# Tuning a nanobody against a GCN5-related N-acetyltransferase

The target is a GCN5-related N-acetyltransferase from the Terrabacteria group.

Target sequence: MASNAVSIAEAHFNPEVAWFRAIYAGDVPVGFLMLEDNVARQEYFLWRFMISEQYQGRGYGRKALELFFAHVKTRPGADAVETSCVPAKGGPGPFYEKMGFVYTGKEEDGELVMRREL

Starting nanobody, numbered sequentially: QVKLEESGGGLVQAGGSLRLSCAASGSSISSYDTGWFRQAPGKEREFVADIIGRTGSTYYADSVKGRFTIYRDNYKNTVYLQMNSLKPEDTAVYYCNADRGASGVSYWGQGTQVTVSS

Predicted complex (target, then binder):
């Protein structure tokens, strides 16, 4: 995970605690993510995912999500992970679609829920 | 902000080939993850292929792997999709999309029609 790779610091997990992790490119923090790691319900949700503007367009987002998916696969009963996004044209939906998320048809708090099989 | 213009669509017989172009202006394509989505009538939009701005790494939907090749020409500020061994199920409007690989805005072209006849 050295100089040119995005890395996610190992999460301290608790079934009822949401975790956030810094995303690094080498030694440089380039973003963060927030995961709902609900082991008790076997529900896994990406609450927040952000790459700082100056580091966007470099593949860091894709690499971070690939590591994130690999992590979620290790969790009890994990067969999918969900997220949500605002449905605006020009928003982040296409990025999540590239990463294998599919719209579920559900809406929560004005956002469309997306699901990715693991 | 980047503006995208697709071209190269048309009518082709099954087994044939087409090359789509996505010409960008306003910004360098090396700053974006640029790629293609497609949408057939009555179906959900689906991801086709993507090329990462700074690394040049490529990604493909399973349905097109081995038949489609994405590549770019930074001098022309253009991304290409070479489509070989076309099938009737490849019939769709193909849209060029640019995003920055994370949260944030994305940009769309107007679309170009590809029709594959049997």
């Amino acid at each position: 995970m050295a100089s040119n790779a995005v890395s996610i610091a190992e999460a301290h997990f608790n079934p009822e605690v949401a975790w956030f992790r810094a995303i690094y490119a080498g030694d440089v923090p380039v973003g963060f993510l927030m995961l709902e790691d609900n082991v008790a319900r076997q529900e896994y949700f990406l609450w927040r995912f952000m790459i700082s503007e100056q580091y966007q367009g470099r593949g860091y987002g894709r690499k971070a999500l690939e590591l994130f998916f690999a992590h979620v696969k290790t969790r009890p009963g994990a067969d999918a992970v969900e997220t949500s996004c605002v449905p605006a044209k020009g928003g982040p939906g296409p990025f999540y679609e590239k990463m294998g998320f599919v719209y579920t048809g559900k809406e929560e708090d004005g956002e469309l829920v997306m699901r990715r099989e693991l | 902000q980047v503006k995208l213009e697709e071209s190269g669509g048309g009518l082709v017989q099954a087994g044939g080939s087409l090359r789509l172009s996505c010409a960008a202006s306003g910004s360098s394509i090396s700053s974006y993850d640029t790629g293609w989505f497609r949408q057939a009538p009555g179906k959900e939009r689906e991801f086709v292929a993507d090329i990462i701005g700074r690394t040049g790494s490529t990604y493909y939907a399973d349905s097109v792997k081995g038949r489609f090749t994405i590549y770019r020409d930074n001098y022309k500020n253009t991304v290409y999709l070479q489509m070989n061994s076309l099938k009737p199920e490849d019939t769709a409007v193909y849209y060029c999309n640019a995003d920055r690989g994370a949260s944030g805005v994305s940009y769309w072209g107007q679309g170009t029609q590809v029709t594959v006849s049997s």

All structures and binding changes here were predicted by computation, and none was confirmed by measurement.

## Step 1: D99→E

Mutant D99→E was predicted to bind far more weakly. In CDR3, D99 had formed a salt bridge with target K98. Glutamate kept the charge, yet no reliable complex emerged, suggesting that side-chain length mattered too.

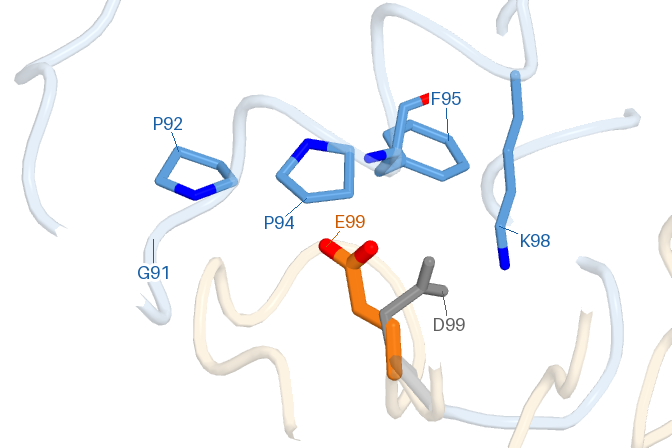
D99→E overlaid on the parent pose near target P94, F95 and K98, with the old side chain gray, the new one orange and target residues blue. Here and below, any dashes link polar atoms that lie close in one sampled model; only those that persist from model to model count as bonds in the text.

## Step 2: S106→Q

Here's what S106→Q did: it sharply lowered predicted affinity. This CDR3 serine had hydrogen-bonded to the backbone of target G90 and G91. The variant could not be placed confidently, perhaps because glutamine was too long to sit against that loop.

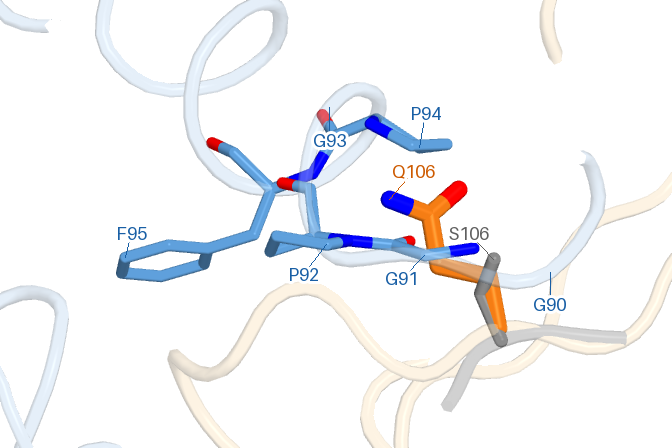
S106→Q overlaid on the parent pose near target G90, G91 and P94.

## Step 3: D33→S + G101→R

With D33→S + G101→R applied, modelled binding was greatly reduced. D33 in CDR1 had grazed target G57 and K98, while G101 in CDR3 lay near target F49, I51, G61 and F95. The new pose was uncertain, and neither mutation could be blamed individually.

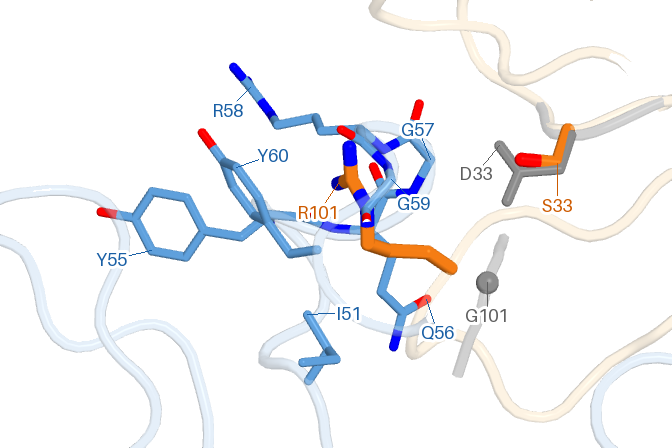
D33→S + G101→R overlaid on the parent pose near target I51, Q56 and G57.

## Step 4: G101→W

The G101→W variant showed much poorer predicted binding and no dependable pose. The hydrophobic target residues near this glycine might seem to suit tryptophan, but there was probably no room for it.

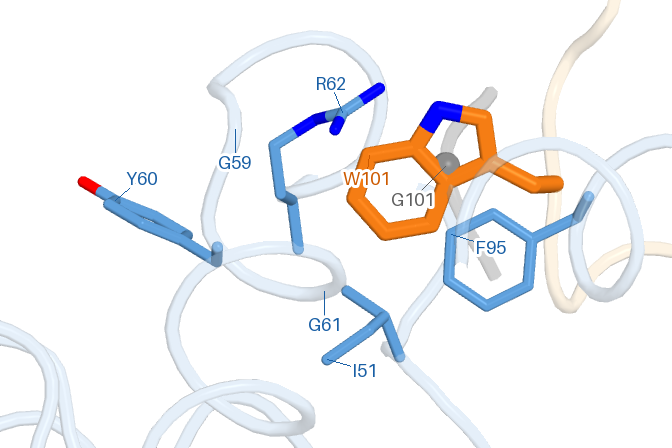
G101→W beside target I51, G61 and F95.

## Step 5: I52→H + V105→A

Mutant I52→H + V105→A had greatly diminished computed binding. I52 in CDR2 had rested against target R58, and V105 in CDR3 had skimmed target G90. Without a credible pose, the cause remained unclear.

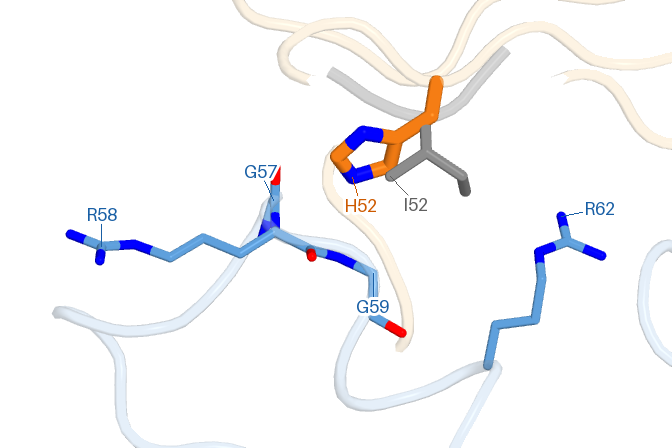
I52→H beside target G57, R58 and R62.

## Step 6: D50→E + I52→V

Here's what D50→E + I52→V did: it cut predicted affinity steeply. D50 in CDR2 had made salt bridges with target R62 and K98. A longer acid may have upset both, though the pose was unreliable and trimming I52 could also have contributed.

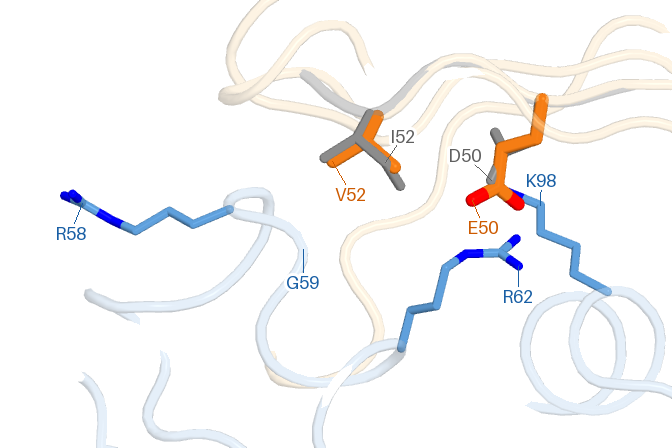
D50→E + I52→V overlaid on the parent pose near target R58, R62 and K98.

## Step 7: I52→G + V105→R

With I52→G + V105→R applied, predicted binding was greatly enhanced, and this became the parent sequence. G52 gave up the contact with target R58, while R105 only brushed target G90 and G91. These contacts did not explain the gain, and this step could not separate the two mutations.

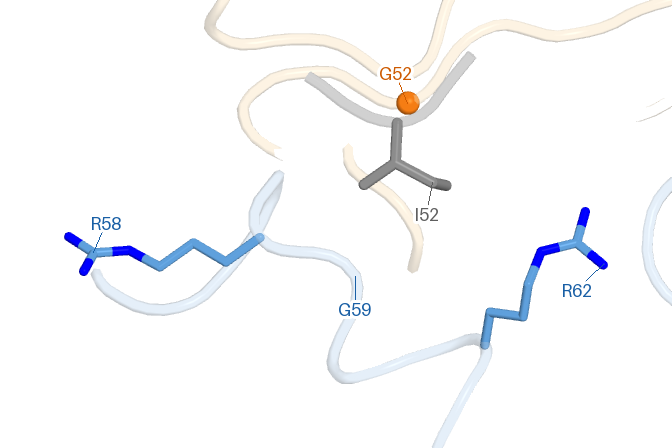
I52→G beside target R58, G59 and R62.

## Step 8: D33→Y

The D33→Y variant showed far poorer modelled binding. Tyrosine kept the backbone hydrogen bond to target K98, leaned on target G57, G59 and R62, and hydrogen-bonded to G59's backbone. Despite further gains at binder D50 and S106, binder R54 and S103 lost hydrogen bonds and binder Y59 left target R62. The ring apparently won its contacts at the expense of others.

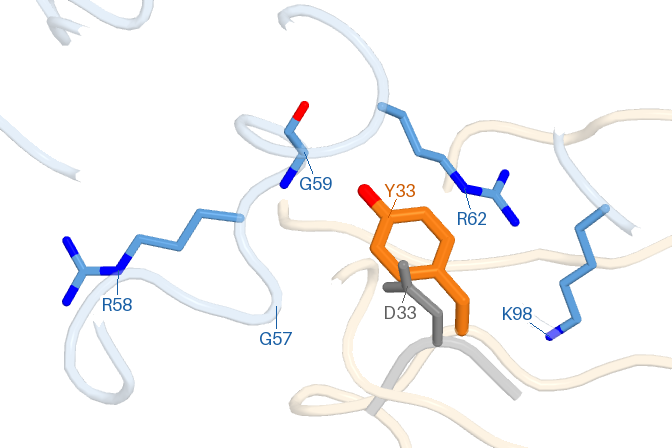
D33→Y among target G57, G59, R62 and K98.

## Step 9: S31→F

Mutant S31→F had diminished predicted binding. Both serine and phenylalanine at this CDR1 position made only glancing contact with target G57, so the interface offered no clear explanation.

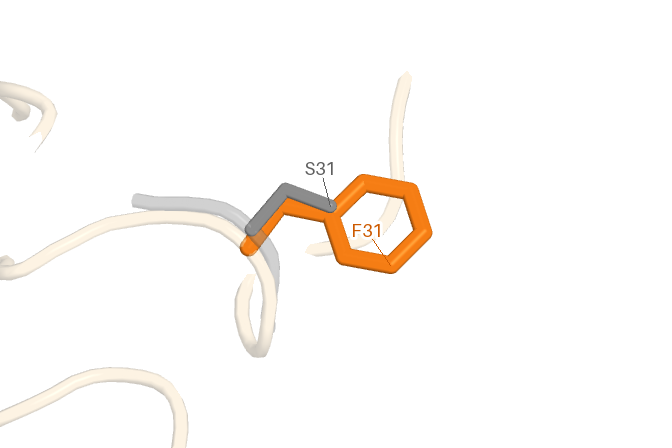
S31→F, with no target residue close enough to draw.

## Step 10: G53→S

Here's what G53→S did: it lowered computed affinity substantially. In CDR2, glycine had hardly reached target G57, whereas serine pressed against it and hydrogen-bonded to its backbone. Binder R54 and R100 lost their own backbone bonds to G57, and binder A102 shifted from target I51 toward F49, F95 and Y96. One new bond seemingly displaced two.

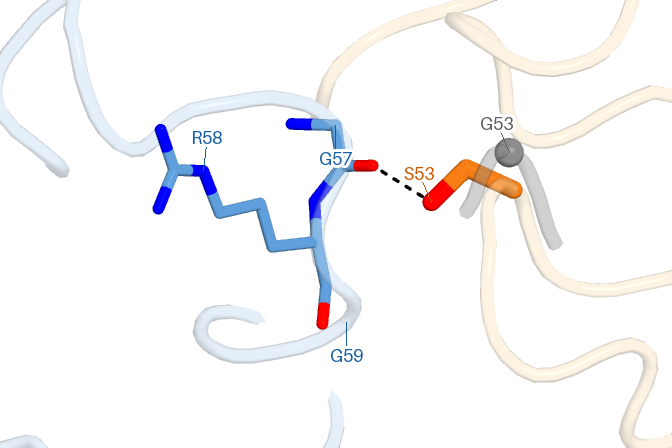
G53→S beside target G57, R58 and G59.

## Step 11: G35→L

With G35→L applied, binding was predicted to be much reduced. This CDR1 glycine had lain at the edge of contact with target K98. No trustworthy pose resulted, possibly because leucine crowded the lysine and its acidic partners.

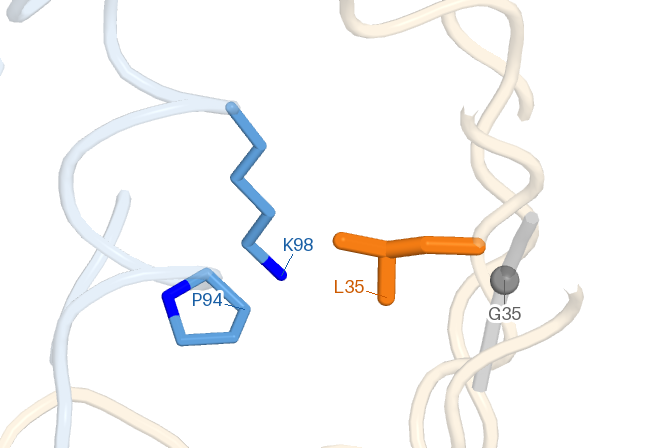
G35→L beside target P94 and K98.

## Step 12: S103→R

The S103→R variant showed poorer predicted binding. This CDR3 serine had nestled against target F49 and Y96, hydrogen-bonding to the latter. Arginine touched target P92 and Y96 but lost that bond and the F49 contact, a likely cause of the drop.

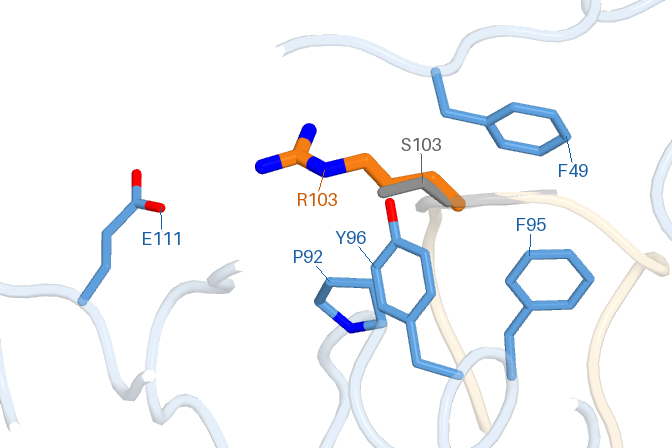
S103→R near target F49, P92 and Y96.

## Step 13: S103→K + S106→T

Mutant S103→K + S106→T had diminished modelled binding. Like arginine, K103 lost the hydrogen bond to target Y96 and traded F49 for P92. T106 kept both bonds to target G90 and G91 and added contact with P94, while binder D99 reached target F95. Position 103 was the likelier culprit, though threonine was never tried alone.

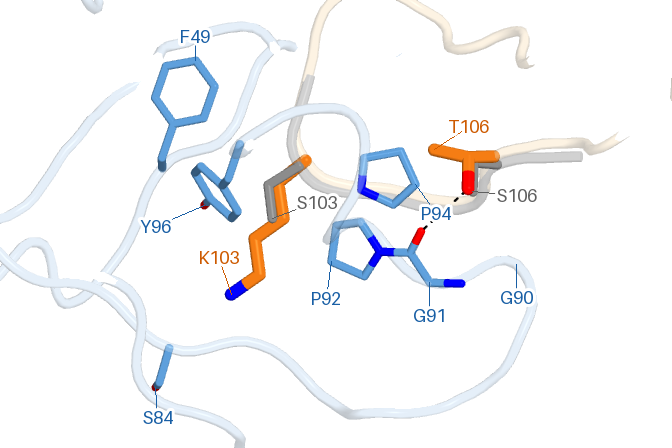
S103→K + S106→T near target G90, G91, P92 and Y96.

## Step 14: R54→G

Here's what R54→G did: it raised predicted affinity, giving a new parent sequence. In CDR2, R54 had contacted target G57 and R58 and made a backbone bond to G57, but it also put its positive charge beside R58's. Glycine kept only a faint touch on G57. Meanwhile, binder N97 gained a hydrogen bond to target K98, binder R100 gained one to target Q56's backbone, and binder D99 met target F95. Relieving the repulsion plausibly let CDR3 settle.

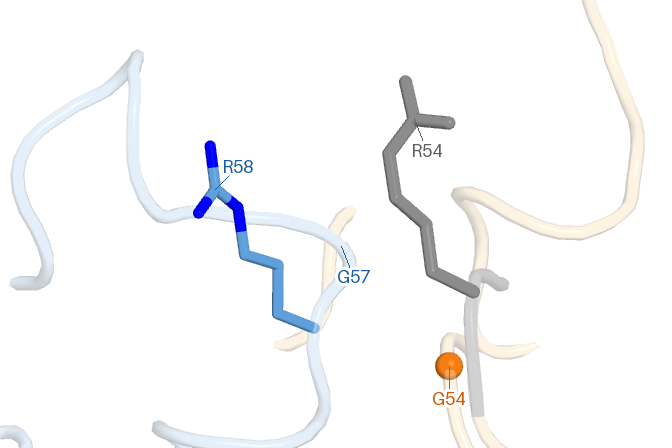
R54→G beside target G57 and R58.

## Step 15: R105→V

With R105→V applied, computed binding was reduced. Both residues merely skimmed target G90 and G91, but binder R100 lost its hydrogen bond to target Q56's backbone. This reversal showed that R105 contributed to the prediction, perhaps indirectly through the shape of CDR3.

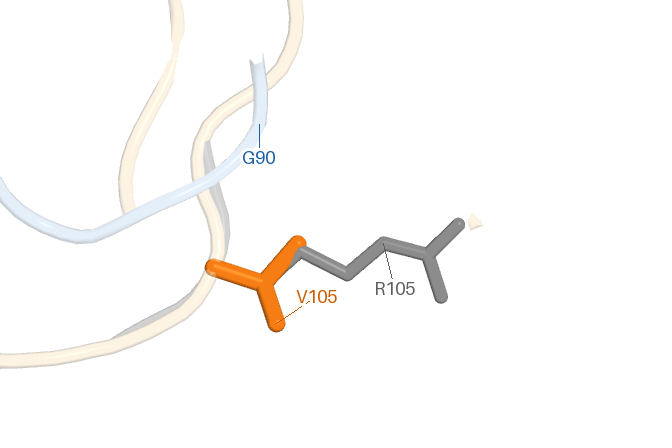
R105→V beside target G90.

## Step 16: R100→Q

The R100→Q variant showed far poorer predicted binding. In CDR3, R100 had lain along target Q56 and hydrogen-bonded to the backbones of Q56 and G57. Glutamine scarcely reached Q56. Binder A102 slid from target I51 and Q56 toward F49, F95 and Y96, and binder S103 lost its bond to Y96. Arginine seemed to anchor the loop.

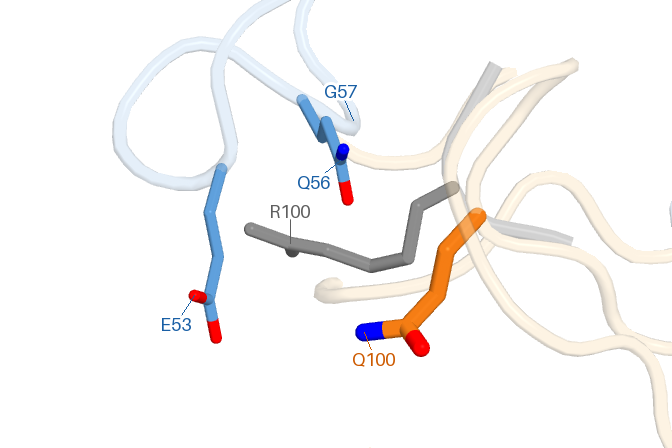
R100→Q near target E53, Q56 and G57.

## The best design

The best design came from step 14 and carried I52→G + R54→G + V105→R. It was predicted to bind far better than the starting nanobody, with a confidently modelled interface.

Final sequence: QVKLEESGGGLVQAGGSLRLSCAASGSSISSYDTGWFRQAPGKEREFVADIGGGTGSTYYADSVKGRFTIYRDNYKNTVYLQMNSLKPEDTAVYYCNADRGASGRSYWGQGTQVTVSS

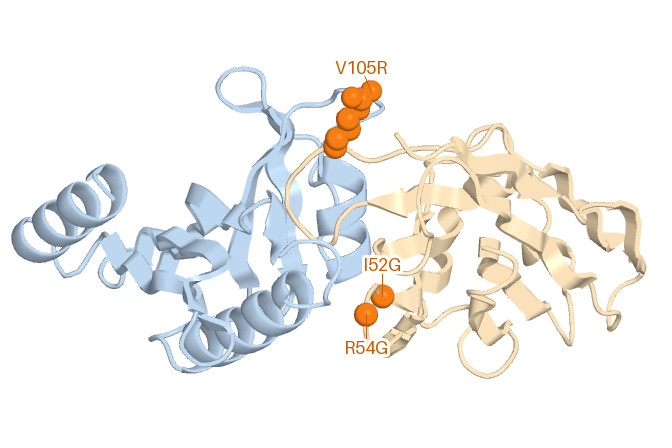
The final complex, with the target pale blue, the binder pale orange and the changed side chains as orange spheres.

## What this target wants

The predictions favored short acids at binder positions 50 and 99, both paired with target K98 and D50 also with target R62. Binder N97 added hydrogen bonding to K98. Framework residues F37, F47 and W108 covered the target patch around P94 and K98, while binder R45 paired with target E97 and binder Y59 lay against R62. These supporting residues were never varied.

In CDR3, the models preferred arginine at 100 to hold target Q56 and G57, serine at 103 to hydrogen-bond with target Y96, and a small hydroxyl residue at 106 against target G90 and G91. Arginine beat valine at 105 despite little direct contact.

In CDR2, the favored design had glycines at 52, 53 and 54, facing the target's G57–R58 loop, although G52 was never tested alone. The predictions argued against a positive charge at binder position 54, longer acids in the salt bridges, and bulk at binder positions 31, 33, 35 and 101. Added contacts were a poor bargain when they disturbed the existing hydrogen bonds.